The target is lactoferrin binding protein from Campylobacter.

Target sequence: MKKSLLFVALCAFAGQLAAAEMPAACEEYKKVSYDFIDSMAKQAQAQGKKDFDVAATKKEFEADYASIKKMSKEEQESTCNQGIAEVKELENMLKMMGSIK

Starting nanobody, numbered sequentially along the chain: QVQLQESGGGLEQAGDSLRLSCAASGLTRVSSRIGWFRQAPGKEREFVAYISWLSGTTYYTNSVKGRFTISRDNAKNTVYLQMNSLKPEDTAVYYCARRLVLLNPTSAEAYAYWGQGTQVTVSS

Co-folded model of the target and the binder:
Amino acid sequence: MKKSLLFVALCAFAGQLAAAEMPAACEEYKKVSYDFIDSMAKQAQAQGKKDFDVAATKKEFEADYASIKKMSKEEQESTCNQGIAEVKELENMLKMMGSIK
Amino acid sequence: QVQLQESGGGLEQAGDSLRLSCAASGLTRVSSRIGWFRQAPGKEREFVAYISWLSGTTYYTNSVKGRFTISRDNAKNTVYLQMNSLKPEDTAVYYCARRLVLLNPTSAEAYAYWGQGTQVTVSS
């Protein structure tokens, strides 16, 4: 009993340390990207348009995000900050177009 | 400001090969999302090929699959379209464009920042 409890504690501790390595900028990039995808999906559904593929769009994002995980921490932060800026630029362009229509 | 310049267009015979280049400025390698479109006379711009930002996943319209290959050289900030087994129906002005993040890659409406285009003419 004593040895079994010790093994469980060590495995749990090691797993928690590995999970904390992506920069905060990358967490934000994922959040703003998914929020944007979900917002566009709701807008398309409300308009009766069925050609916006949420699952495929998220899959493409996840493939790019997996590539970021392979970078150095400095490159991850720079890349994710650029990704955030691109999502915001796109949001601004669509708002300007929407206000015309 | 993003600027795109196509090059490599020309006059070819059916069955020949041609390589187009799209040089991007004002982009970093991490912000490039480049696709190719073409426009034949009297027709709307149609999707040809796209390469994803980081993973390099490729997408092609059905009429060019197996004949055209899109690729990227991040060091040169350049995207290429290798066009093999050219057909007269490939005759068009070819445009590269930057895809808006998270929109359908096969729709021209998903793209901002278009190049000026390069003419490809294929004689029978």

All structures and binding effects described here came from computational prediction, not laboratory measurement.

## Mutant 1: position 99

Once R99→Y was made in the binder's CDR3, the predicted interaction was undermined. Arginine had formed a salt bridge with the target's E60, which neutral tyrosine cannot do, and the model found no reliable way to dock the mutant. The starting design remained the running best.

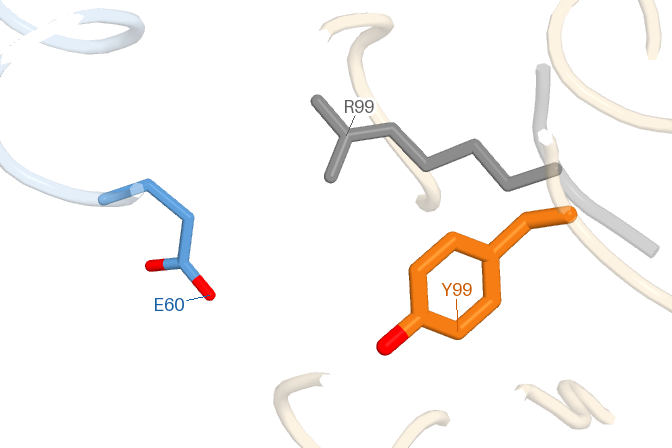
R99→Y beside target E60, with the old side chain gray, the new one orange and the target's residues blue. Throughout, dashed lines are the polar contacts of just the one model drawn; only those that persist from model to model count as bonds in the text.

## Mutant 2: CDR1 and CDR3

Checked in silico, R29→M, V30→F and R98→T looked like a large downgrade. In CDR1, R29 had lacked a lasting contact and V30 had only grazed target T79 and Q82, while R98 in CDR3 had bridged to target E86 and E89. Losing that charge may have hurt, but the grouped replacements and uncertain docking left the cause open.

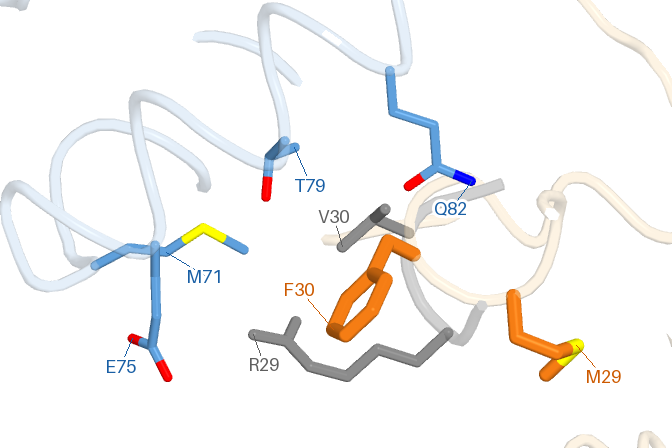
V30→F and R29→M near target M71, E75, T79 and Q82.

## Mutant 3: CDR2 and CDR3

In the Y59→I, L102→A and Y113→R variant, the binder's predicted hold was weaker. Y59 had brushed target E60, L102 had nestled against target S33, F36, I37 and T57, and Y113 had hydrogen-bonded to target E89. No dependable complex emerged, perhaps because both nonpolar packing and a polar anchor were disturbed.

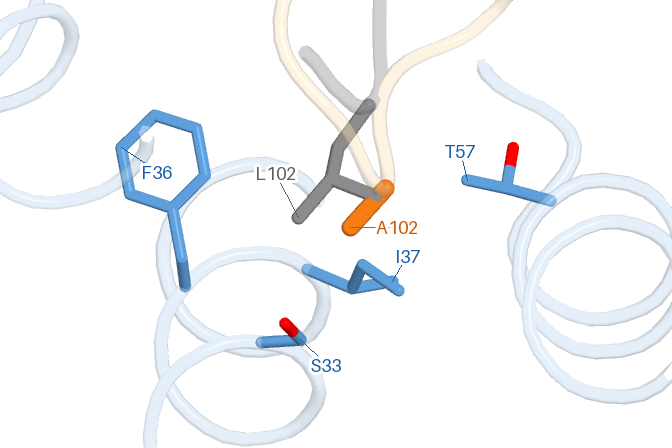
L102→A with target S33, F36, I37 and T57.

## Mutant 4: position 101

With V101→F in CDR3, the predicted interaction was greatly strengthened. Valine had only skimmed target F36, E86, V87 and L90. Phenylalanine settled against target S33, F36, I37 and V87, and its backbone hydrogen-bonded to E86. The larger ring probably filled a mostly hydrophobic patch between helices that valine had left underused.

Elsewhere, the binder's R33 gained a salt bridge to target D64, while W53 left target Y29 and T79. This mutant became the running best.

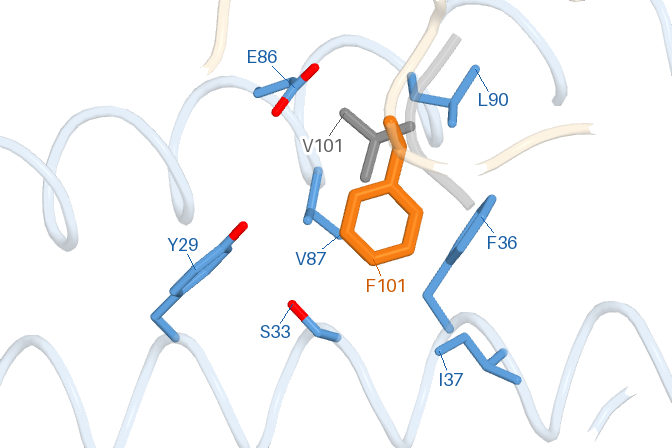
V101→F among target Y29, S33, F36, I37, E86, V87 and L90.

## Mutant 5: position 113

On the computer, Y113→L in CDR3 came out as a major downgrade. Tyrosine had hydrogen-bonded to target E89, whereas leucine, with no polar group, found no lasting partner. The binder's R33 also lost its bridge to target E86 and gained one to E60, suggesting that Y113 helped position the wider interface.

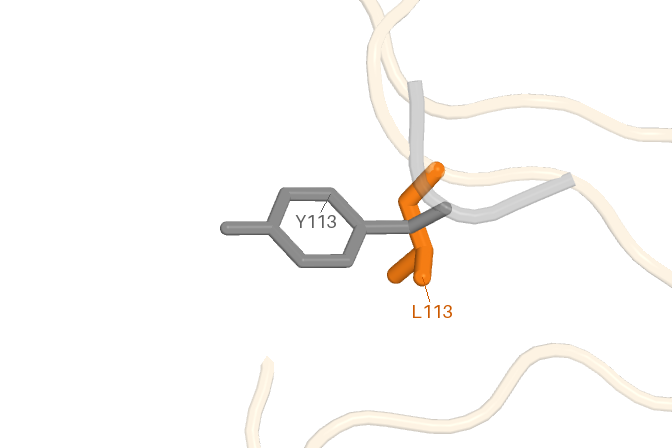
Y113→L, with the old binder laid onto the new pose and no target residue close enough to draw.

## Mutant 6: all three loops

In the R29→K, S52→H and P105→L variant, the modelled hold was far weaker. R29 had by now been lying against target M71 and bridging to E75, S52 in CDR2 had hydrogen-bonded to target D64, and P105 in CDR3 had no regular partner. Without a trustworthy docking, no single replacement could be blamed.

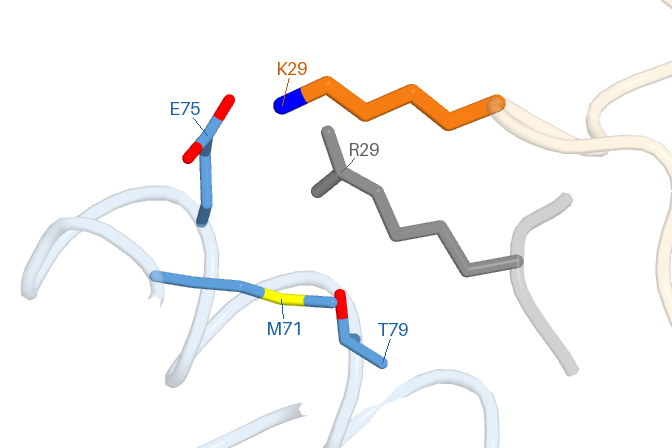
R29→K near target M71, E75 and T79, with the variant laid onto the earlier design's pose.

## Mutant 7: CDR2 and CDR3

Once S52→H, L102→Y and L103→G were made, the predicted interaction was badly undermined. The replacements touched S52's bond to target D64, L102's current seat against target E60 and F61, and L103's contact with target L90. The binder could not be placed reliably, so the contacts offered no explanation.

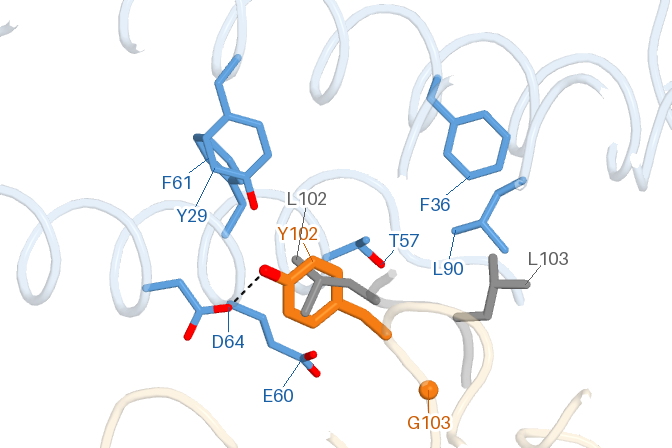
L102→Y and L103→G with target Y29, F36, T57, E60, F61, D64 and L90.

## Mutant 8: CDR1 and CDR3

Tested in silico, R29→K, L102→Y and P105→L looked like an upgrade. Lysine kept the salt bridge to target E75 but left M71, and position 105 still had no lasting contact. Y102 retained leucine's contacts with target E60 and F61, and added packing and a hydrogen bond to D64, which the binder's R33 released.

Tyrosine's ring and hydroxyl plausibly suited this partly aromatic, partly acidic surface, though its contribution was not isolated. All three replacements entered the running best. Their presence here cast suspicion on S52→H, shared by the previous two mutants.

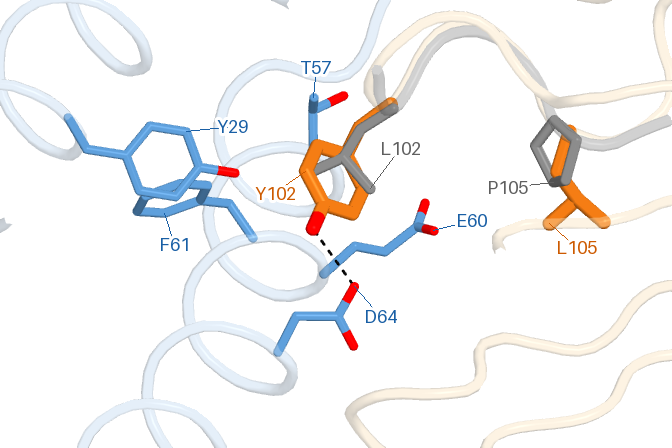
L102→Y and P105→L with target Y29, T57, E60, F61 and D64.

## Mutant 9: position 54

In the L54→H variant, the predicted grip was much weaker. This CDR2 leucine had rested against target D64 and I68, with a backbone hydrogen bond to S67. Histidine lay against I68 and M71, and the backbone bond moved to D64. A polar ring may have suited those greasy neighbors less well, and CDR1 also lost packing against target Q82 and G83.

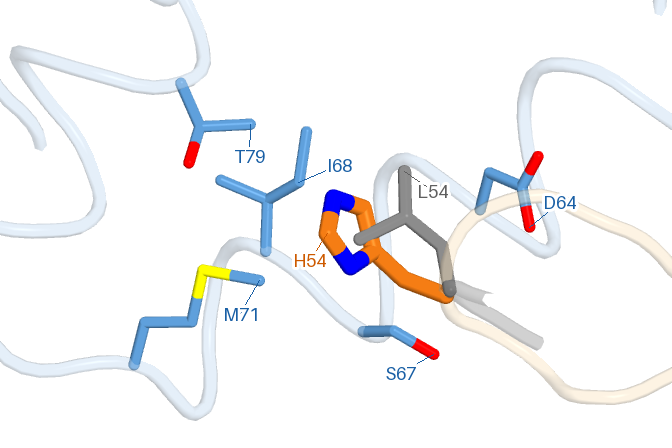
L54→H beside target D64, S67, I68, M71 and T79.

## Mutant 10: all three loops

With S31→G, S52→H and L103→G, the computed interaction was severely undermined, and no convincing complex formed. Neither S31 nor L103 had a persistent contact in the running best, leaving S52's bond to target D64 as the obvious suspect. The glycines might also have loosened their loops.

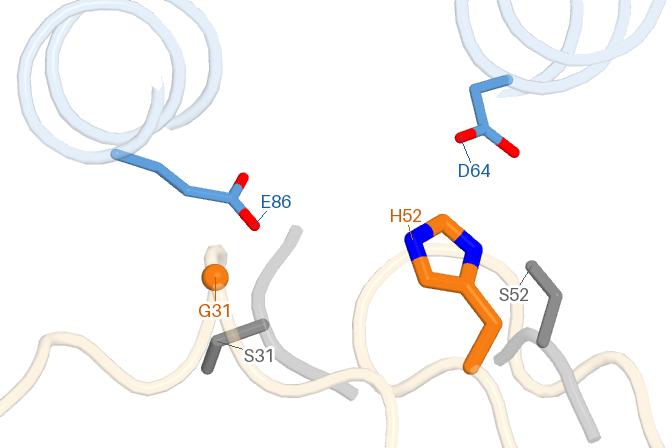
S52→H and S31→G near target D64 and E86.

## Mutant 11: CDR2 and CDR3

In the model, S52→H, R99→A and L103→G looked like a downgrade. H52 leaned against target E60 instead of bonding to D64, and alanine gave up R99's salt bridge to E60. G103 gained a backbone hydrogen bond to E60, apparently too little to compensate. The contacts did not explain why this S52→H combination suffered less than the earlier ones.

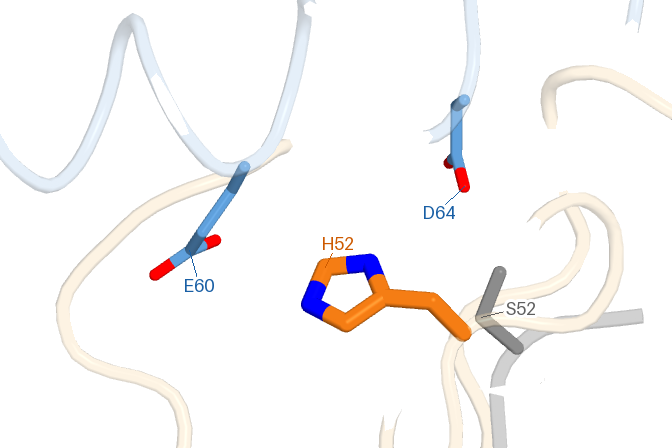
S52→H with target E60 and D64.

## Mutant 12: position 101

In the F101→Y variant, the binder's expected hold was far weaker. Tyrosine stayed against target S33 and F36, hydrogen-bonded to S33 and reached E86 and L90 alongside V87, but it lost I37. The binder's R98 also bridged to target E86. Despite these gains, the hydroxyl seemed a poor fit for the largely nonpolar patch.

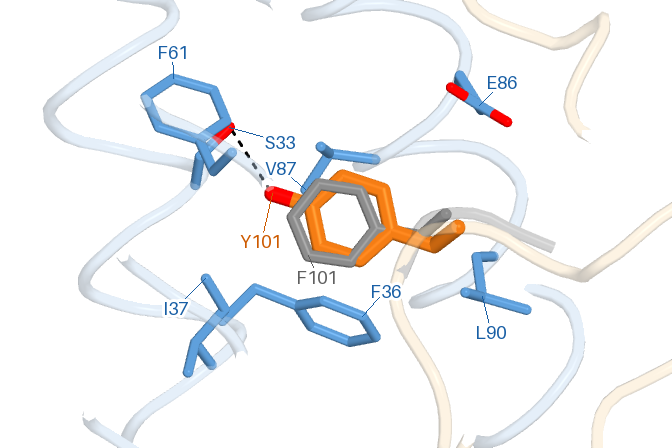
F101→Y among target S33, F36, I37, F61, E86, V87 and L90.

## Mutant 13: position 101

Once F101→M was made, the predicted interaction was sharply undermined. Methionine kept target S33, F36 and V87 and added L90, but it too lost I37. Hydrophobicity alone appeared insufficient, with the patch preferring phenylalanine's broad, rigid ring to a flexible chain.

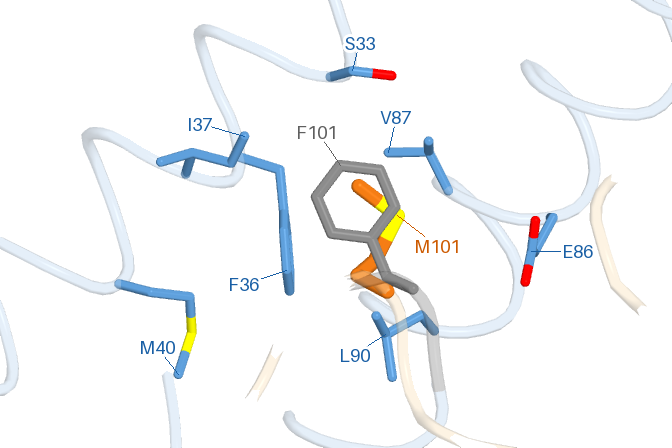
F101→M among target S33, F36, I37, M40, E86, V87 and L90.

## Mutant 14: position 52

Checked computationally, S52→T looked like a steep downgrade. Threonine rested against target E60 in place of serine's hydrogen bond to D64. The binder shifted, losing R33's bridge to target E86 and the backbone bonds from L54 and S55 to target S67 and D64. Together with the histidine mutants, this suggested that even an extra methyl group was too much here.

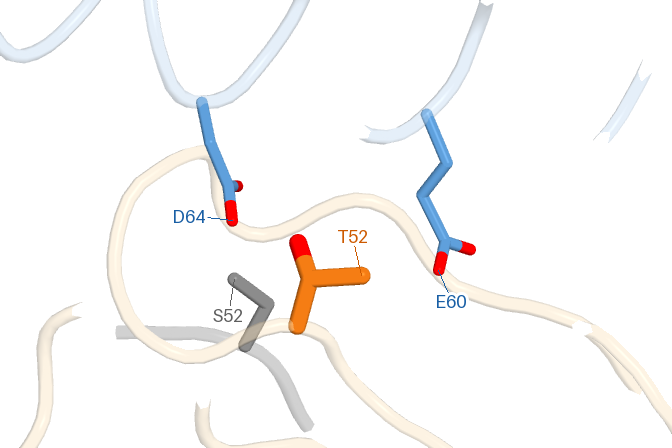
S52→T beside target E60 and D64.

## Mutant 15: all three loops

In the R33→Y, S55→K and F101→L variant, the modelled hold was much weaker, with no credible docking. The binder's R33 had bridged to target E86, S55 had hydrogen-bonded to target D64, and F101 had filled the hydrophobic patch. Disturbing any of these could have contributed.

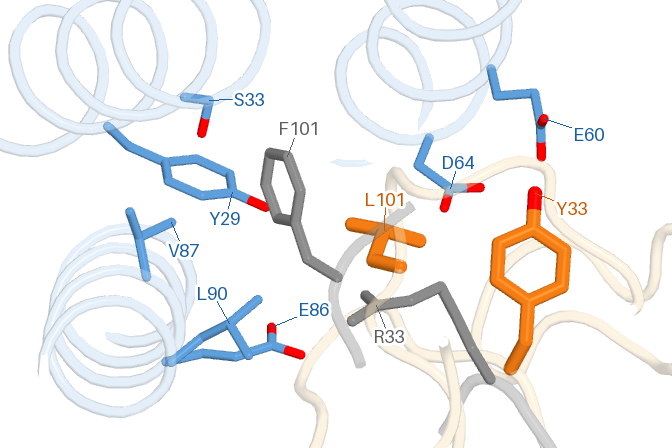
F101→L and R33→Y near target Y29, S33, E60, D64, E86, V87 and L90, with the variant laid onto the earlier design's pose.

## Mutant 16: CDR1 and CDR3

With T28→S, K29→R and F101→G, the predicted interaction was undermined. Positions 28 and 29 lost target Q82 and E75 respectively, and G101 only grazed target L90. The binder shifted, bringing Y102 against target I37 and L103 against F36. Those neighbors may have partly covered the vacated patch, making the setback milder than with the other F101 replacements.

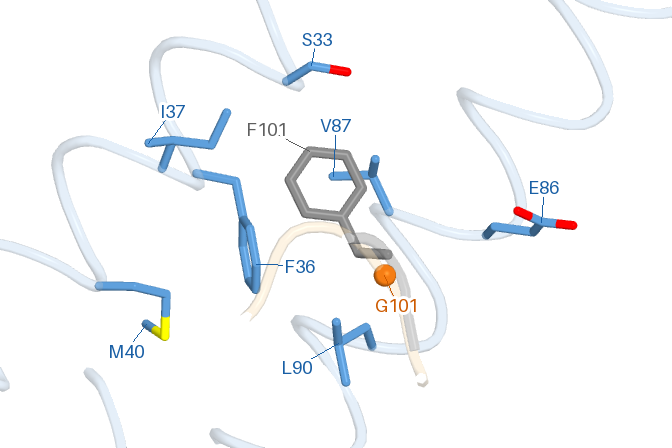
F101→G with target S33, F36, I37, M40, E86, V87 and L90.

## Mutant 17: CDR1 and CDR3

In silico, K29→V, V30→K and L103→W looked like a large downgrade. Position 29 lost its bridge to target E75, and position 30 left target Q82 and G83. W103 found a new hydrophobic seat against target M40, F52 and L94, but the binder shifted, and that gain apparently could not offset the loss of CDR1 contacts.

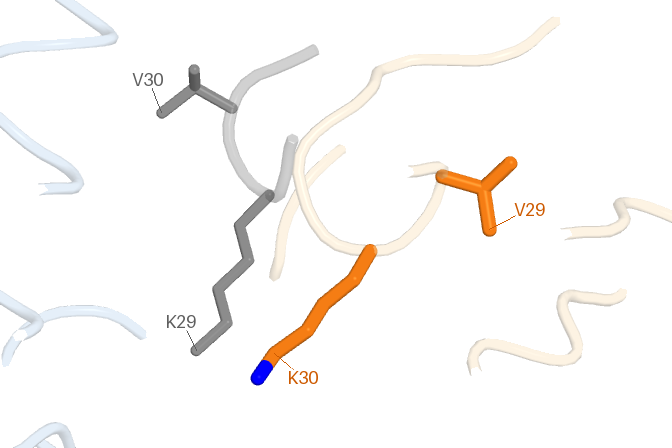
V30→K and K29→V, with the old binder laid onto the new pose and no target residue close enough to draw.

## What the target wants

The best design overall was mutant 8, carrying R29→K, V101→F, L102→Y and P105→L. It was predicted to bind far better than the start, with a confidently modelled interface.

Its sequence: QVQLQESGGGLEQAGDSLRLSCAASGLTKVSSRIGWFRQAPGKEREFVAYISWLSGTTYYTNSVKGRFTISRDNAKNTVYLQMNSLKPEDTAVYYCARRLFYLNLTSAEAYAYWGQGTQVTVSS

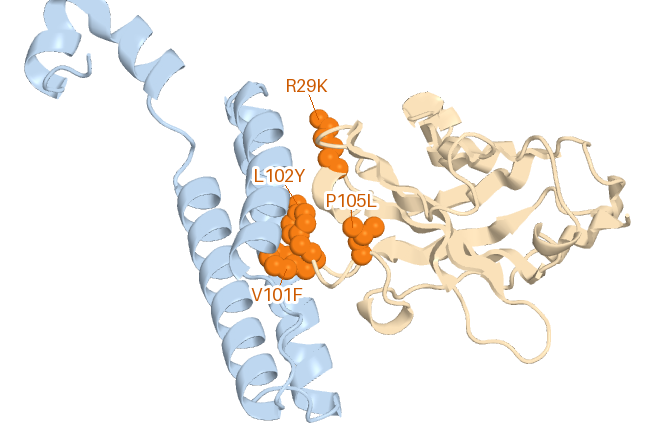
The whole final complex, target pale blue and binder pale orange, with side chains that differ from the start as orange spheres.

The predictions favored a hydrophobic core surrounded by partners for the target's acidic residues. Phenylalanine at binder position 101, against target F36, I37 and V87, was the clearest preference. CDR2 did best with a small serine at 52 bonding to target D64 and a nonpolar leucine at 54 against I68. R99 supplied a positive charge for target E60, and Y113 a hydrogen bond for E89.

Less directly tested were the binder's K29 and R33, paired with target E75 and E86, its S55 and Y102, bonded to D64, and the packing of T28 and V30 near Q82 and L100 against L90.

The predictions argued against enlarging position 52, putting histidine at 54, removing the polar groups that met the target's acids at 99 and 113, or trading F101 for even a close relative.